Nanobody substitutions against a DUF768 domain-containing protein

The target is a DUF768 domain-containing protein from Alphaproteobacteria.

Target sequence: MDVHTTKFITDWTTEHAPPGAVRDRRVEASRLAARLLNHGATKGLEREDIEEAIGADLEFYMFQAISKAMKQHNGMSDRALRDTPRLRGTLHLSI

Starting nanobody, numbered sequentially along the chain: DVQLVESGGGLVQPGGSLRLSCAASESLSRLLTLAWYRQGPGEQRELVAVITSRGTTVYADSVKGRFTISRDNAKNMVYLLMSNLRPEDTAVYYCNRFNAEPWGQGTQVTVSS

Modelled complex:
Amino acid sequence: MDVHTTKFITDWTTEHAPPGAVRDRRVEASRLAARLLNHGATKGLEREDIEEAIGADLEFYMFQAISKAMKQHNGMSDRALRDTPRLRGTLHLSI
Amino acid sequence: DVQLVESGGGLVQPGGSLRLSCAASESLSRLLTLAWYRQGPGEQRELVAVITSRGTTVYADSVKGRFTISRDNAKNMVYLLMSNLRPEDTAVYYCNRFNAEPWGQGTQVTVSS
């Protein structure tokens, strides 16, 4: 049960996490969490079932998934081409 | 419904240490993701450290290696051990579940010589 639920959540999240840069990871995490909750409801899964399976608040789980997807996208883009200036004023990202 | 109350703040010199405490009104074992945030003068509230029910920790880059979050489910306490404090660590520190409301009163940490 928990293993099947966990795989469902991880597979769904991998499939639906934004594939690139997002403006605000916390906002997108909330949106993605709401989408999973709506989808999970059609399968009889409540927030509690989902959070028990992943061991974390759903929004934090989605925040980390978005951060991972964003890092993978950036690693494949401009840095590989060496065109991006190193002097840009990057937004300070805590976590 | 869960209340989280911060304490342990104070005035400390640069390079000093301080341990913040957060007391939960109910069993911590039911709280999945707990976090410390801070808000400096004129700044937005920022996430400082996170601990999950499985013990995974995540830290902001600015505090990595200096701060340690921990949880004691038996005592219903979350802690933030802060070492090698800097003036830029001056802020009101808040304990909460990840991305939840409402916020407590927080506890003031002031790092000044």

All structures here are predictions, and the binding outcomes are computed from them rather than measured.

The first variant changes the nanobody's Thr33 to Ser in CDR1 and Val58 to Asn in CDR2. The starting design, its parent, has no reliable pose, so neither old residue has assignable contacts. The result is a worse predicted binder. It also lacks a reliable pose, and the parent stays.

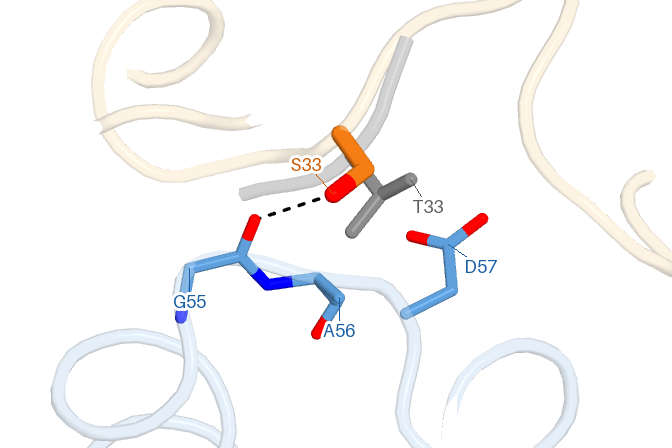
Thr33 to Ser near target Gly55, Ala56 and Asp57, parent overlaid on the variant's pose, with the old side chain gray, the new one orange and target residues blue. Here and below, any dashes link polar atoms that lie close in one sampled model; only those that persist from model to model count as bonds in the text.

Thr52 to His and Ser53 to Glu replace two small CDR2 hydroxyl residues with an imidazole and an acid. The bottom line is poorer predicted binding. The placement remains uncertain, so no contact explains the loss.

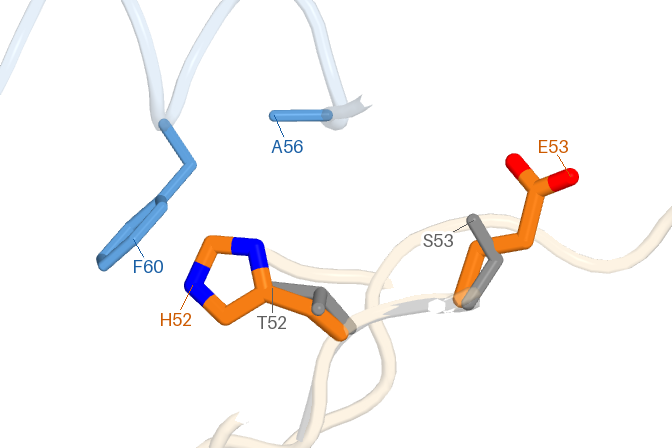
Thr52 to His and Ser53 to Glu near target Ala56 and Phe60, with the parent overlaid.

In CDR3, Arg97 to Tyr removes a positive charge and Phe98 to Tyr adds a hydroxyl. Should the pair be adopted, the target is expected to be held more weakly. No dependable interface appears, and both are dropped.

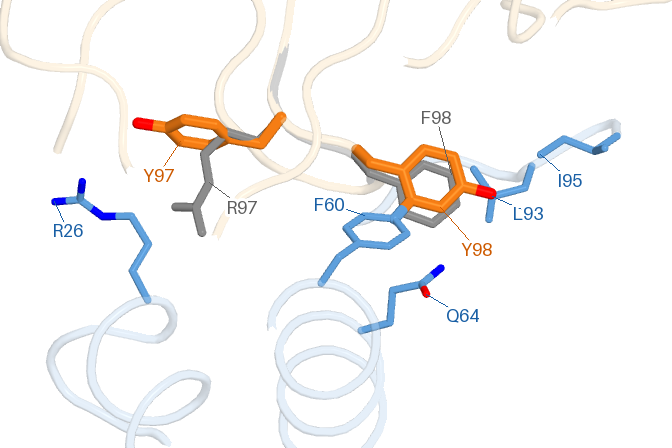
Arg97 to Tyr and Phe98 to Tyr near target Arg26, Phe60 and Gln64, with the parent overlaid.

Thr33 to Ser returns, now with Val58 to Ser, making both side chains smaller. This variant shows reduced binding in the prediction, again without a trustworthy pose.

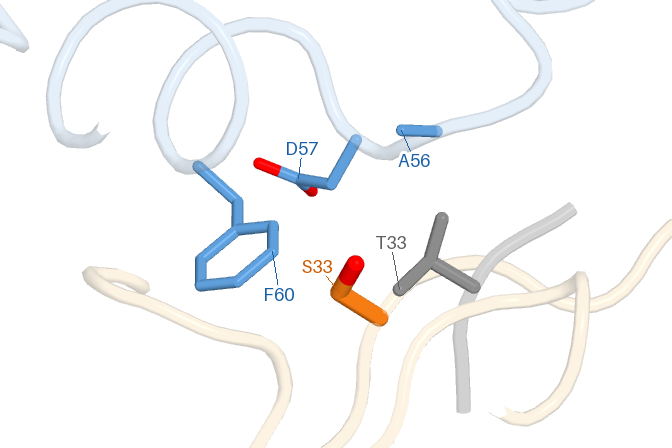
Thr33 to Ser beside target Ala56, Asp57 and Phe60.

Thr33 to Tyr and Ser53 to Tyr put large rings in CDR1 and CDR2. The modelled interface is likely worse than the parent's. The extra aromatic surface does not settle the nanobody on a site.

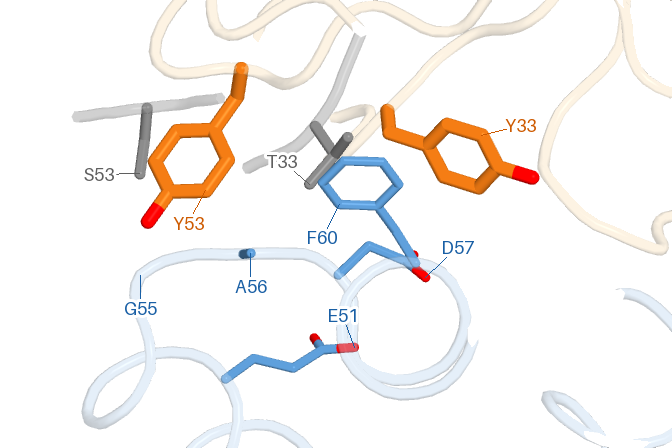
Thr33 to Tyr and Ser53 to Tyr near target Glu51, Gly55, Asp57 and Phe60.

Leu32 to Asp in CDR1 and Val50 to Tyr in CDR2 exchange two aliphatic residues for an acid and an aromatic. They make a worse predicted binder, whose position is too uncertain to interpret.

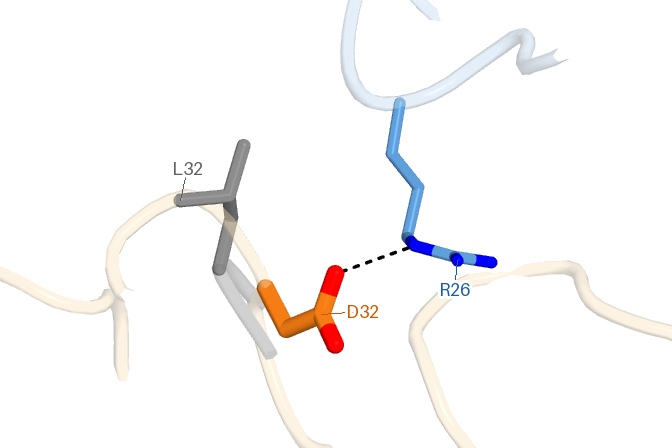
Leu32 to Asp near target Arg26, with the parent overlaid.

Val58 to Ile and Phe98 to Leu keep both positions hydrophobic while altering their shape. The net result is poorer computed binding, with no credible contacts to explain it.

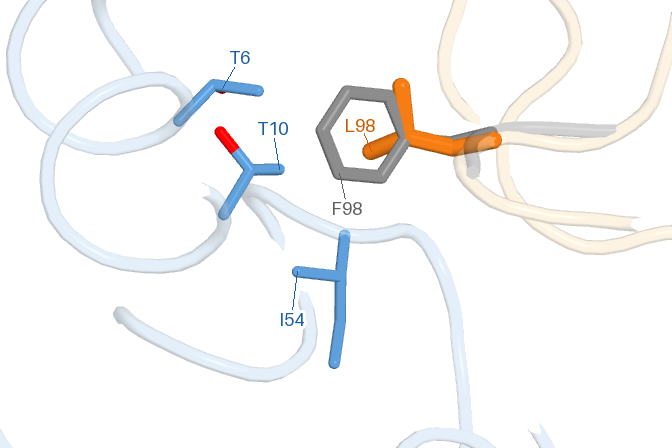
Phe98 to Leu near target Thr6, Thr10 and Ile54, with the parent overlaid.

Thr33 to Arg, alone, adds a long, positive side chain to CDR1. If it is adopted, the predicted hold on the target weakens. The pose is still unresolved, and the starting design remains the parent.

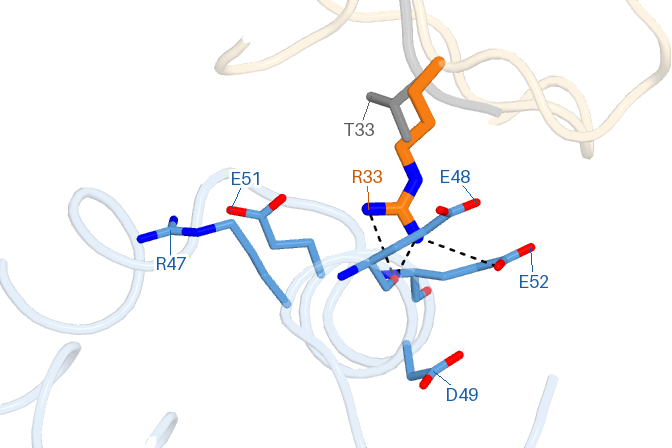
Thr33 to Arg near target Glu48, Asp49, Glu51 and Glu52, with the parent overlaid.

Leu32 to Arg adds a charge to CDR1, while Arg54 to Phe removes one from CDR2; neither old residue has defined contacts. This variant shows improved predicted binding and becomes the parent. A credible pose now emerges. Arg32 forms salt bridges with target Glu48 and Glu51 and lies against Glu51, Glu52 and Ala56. Phe54 rests on target Ala53, Ile54 and Gly55, where a helix runs into a loop. The likely explanation is a cation meeting an acidic patch and a ring covering the nonpolar surface beside it, though the two contributions cannot be separated.

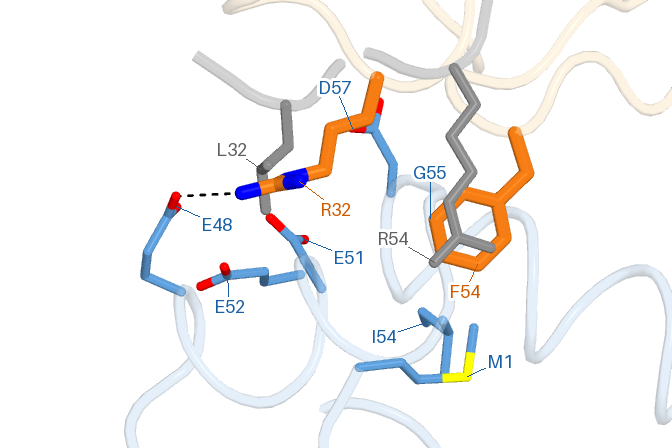
Leu32 to Arg and Arg54 to Phe with target Glu48, Glu51, Glu52, Ile54 and Gly55.

Phe54 to Lys replaces the ring on target Ala53, Ile54 and Gly55, and Val58 to Asn replaces a side chain touching target Ile95. The predicted interface is likely far worse than the parent's. The reliable pose disappears, and both are discarded. Lysine is probably a poor substitute on that nonpolar surface, but Asn58 may share the blame.

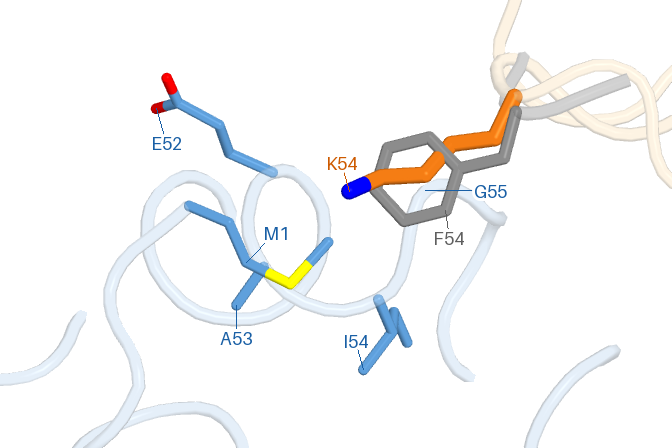
Phe54 to Lys near target Ala53, Ile54 and Gly55, with the variant laid onto the parent's pose.

Asn99 to Trp alters a CDR3 residue that hydrogen-bonds to target Arg26. The outcome is a far better predicted binder, which becomes the parent. Trp99 packs against Arg26 instead, and a broad indole ring plausibly suits arginine's flat, charged end and aliphatic stem. The pose also shifts, bringing the nanobody's framework Lys64 against target His92 with a hydrogen bond, so some of the gain may arise away from the substitution.

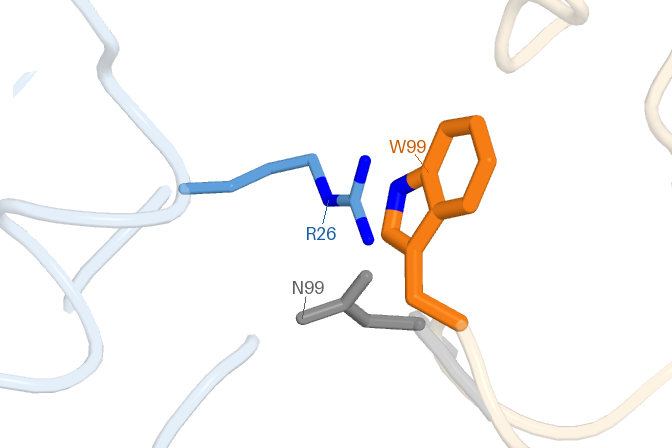
Asn99 to Trp beside target Arg26.

Phe98 to Pro removes a CDR3 ring that lies against Glu59, Phe60 and Phe63 on a target helix. The bottom line is poorer predicted binding, so Phe98 stays. Proline reaches only Phe60, and the pose moves. The nanobody's Thr33 gains a hydrogen bond to target Asp57, while Trp99 gains a backbone hydrogen bond to target Arg26 and contact with Glu59. However, its Thr52 leaves target Phe60 and its Lys64 leaves His92. The new contacts apparently cannot make up for these losses and the missing aromatic packing.

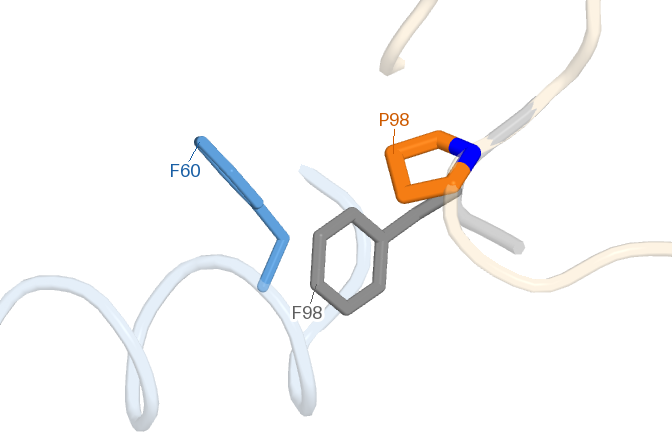
Phe98 to Pro beside target Phe60, with the parent overlaid.

Arg32 to Pro comes with Ser53 to Gly. In the parent, Arg32 pairs with target Glu48 and Glu51, and Ser53 hydrogen-bonds to the backbone of target Gly55 through both its own backbone and its hydroxyl. Should these be adopted, the target is expected to be held far more weakly. No dependable pose survives, and the parent stands. Losing the salt bridges is a plausible cause, although proline and glycine could each also disturb their loops.

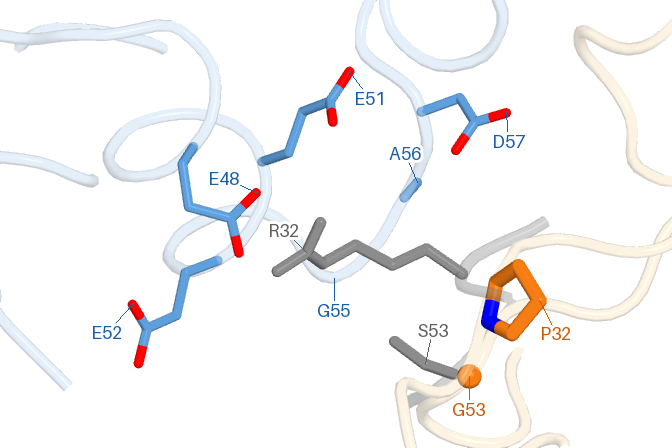
Arg32 to Pro and Ser53 to Gly near target Glu48, Glu51 and Gly55, with the variant laid onto the parent's pose.

Ser53 to Ala removes the hydroxyl bonded to target Gly55, and Val58 to Ser replaces a side chain now touching target Phe60 and Gln64. The variant shows improved predicted binding and is carried forward as the parent. Ala53 keeps the backbone hydrogen bond to Gly55 and packs against that residue, suggesting the hydroxyl is dispensable. Ser58 hydrogen-bonds to Gln64, a suitable partner for a small polar group, while the nanobody's Lys64 loses its packing on target His92. Either substitution could supply the gain. Ser58 brought no rescue when paired with Ser33 earlier, so any benefit may require an established interface.

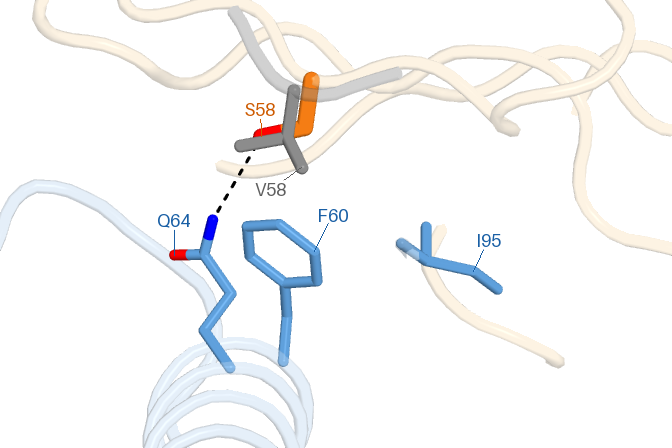
Val58 to Ser with target Phe60, Gln64 and Ile95.

Phe54 to Arg restores the starting residue in place of the ring on target Ala53, Ile54 and Gly55, while Phe98 to Met replaces the ring on target Glu59, Phe60 and Phe63. The computed interface is likely much worse than the parent's. The pose becomes unreliable, and neither is kept. Two flexible chains probably cannot reproduce the packing of two rings, though their separate costs are unknown.

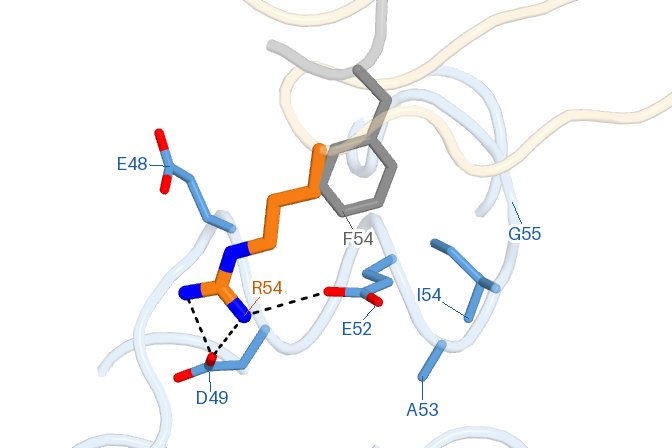
Phe54 to Arg near target Glu52, Ala53, Ile54 and Gly55.

Ser58 to Arg changes the CDR2 residue that hydrogen-bonds to target Gln64. This gives a far worse predicted binder, and Ser58 is retained. The hydrogen bond is gone, Arg58 lies against target Ile95, and the pose shifts. A long, charged side chain seems to fit poorly here, and it finds no acidic partner.

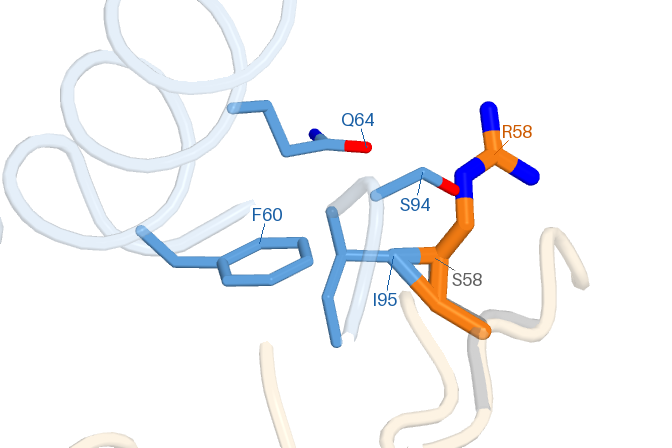
Ser58 to Arg with target Phe60, Gln64, Ser94 and Ile95.

Phe54 to Tyr adds a hydroxyl to the ring covering target Ala53, Ile54 and Gly55. On balance, predicted binding is poorer, and Phe54 stays. Tyr54 hydrogen-bonds to the backbone of target Glu52, and the nanobody's Arg32 gains a salt bridge to that glutamate, but the ring loses contact with Ala53. Close nonpolar packing may be worth more here than the added polar interactions, which must compete with water.

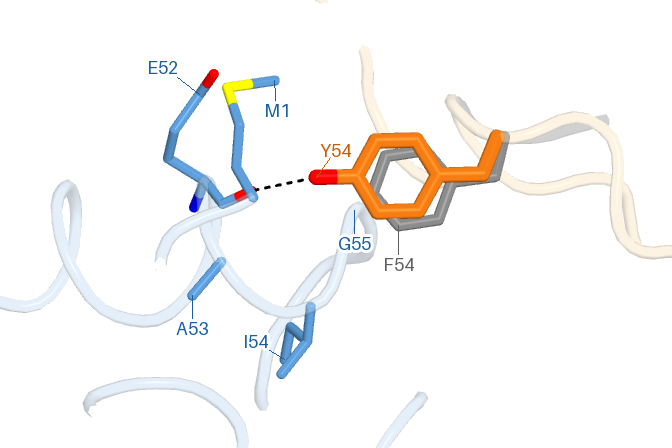
Phe54 to Tyr with target Glu52, Ala53, Ile54 and Gly55.

The best design overall carries Leu32 to Arg, Ser53 to Ala, Arg54 to Phe, Val58 to Ser and Asn99 to Trp. It has a confidently modelled interface and is predicted to bind far better than the starting nanobody.

Its sequence is: DVQLVESGGGLVQPGGSLRLSCAASESLSRLRTLAWYRQGPGEQRELVAVITAFGTTSYADSVKGRFTISRDNAKNMVYLLMSNLRPEDTAVYYCNRFWAEPWGQGTQVTVSS

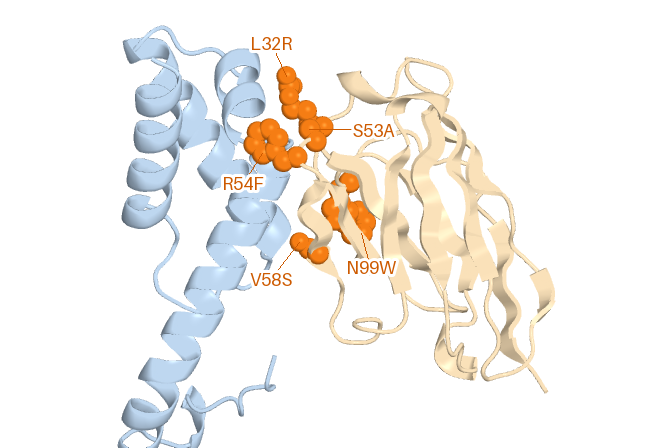
The whole final complex, with the target pale blue, the nanobody pale orange and side chains that differ from the start as orange spheres.

The predictions favor a binder that covers the target from Glu48 to Gln64 and also reaches Arg26. Arginine at nanobody position 32 meets target Glu48 and Glu51, and phenylalanine at 54 covers target Ala53, Ile54 and Gly55. Phenylalanine at 98 lies on target Glu59, Phe60 and Phe63, and tryptophan at 99 against Arg26, the latter being the clearest gain from a single substitution. Small residues suit 53 and 58: alanine with its backbone bonded to target Gly55, and serine bonded to target Gln64. Among the unchanged nanobody residues, Arg97 forms a salt bridge with target Asp57, Thr33 bonds to that residue's backbone, and Thr33, Val50 and Thr52 all touch target Phe60.

Single substitutions argue against arginine at 58, proline at 98 and even the extra hydroxyl of tyrosine at 54. Paired substitutions argue, less directly, against a positive charge at 54, methionine at 98, and proline at 32 with glycine at 53. Overall, the models favor positive charges placed at the target's acids and aromatic rings kept on its nonpolar patches, and extra hydrogen bonds do not appear to repay the loss of that packing.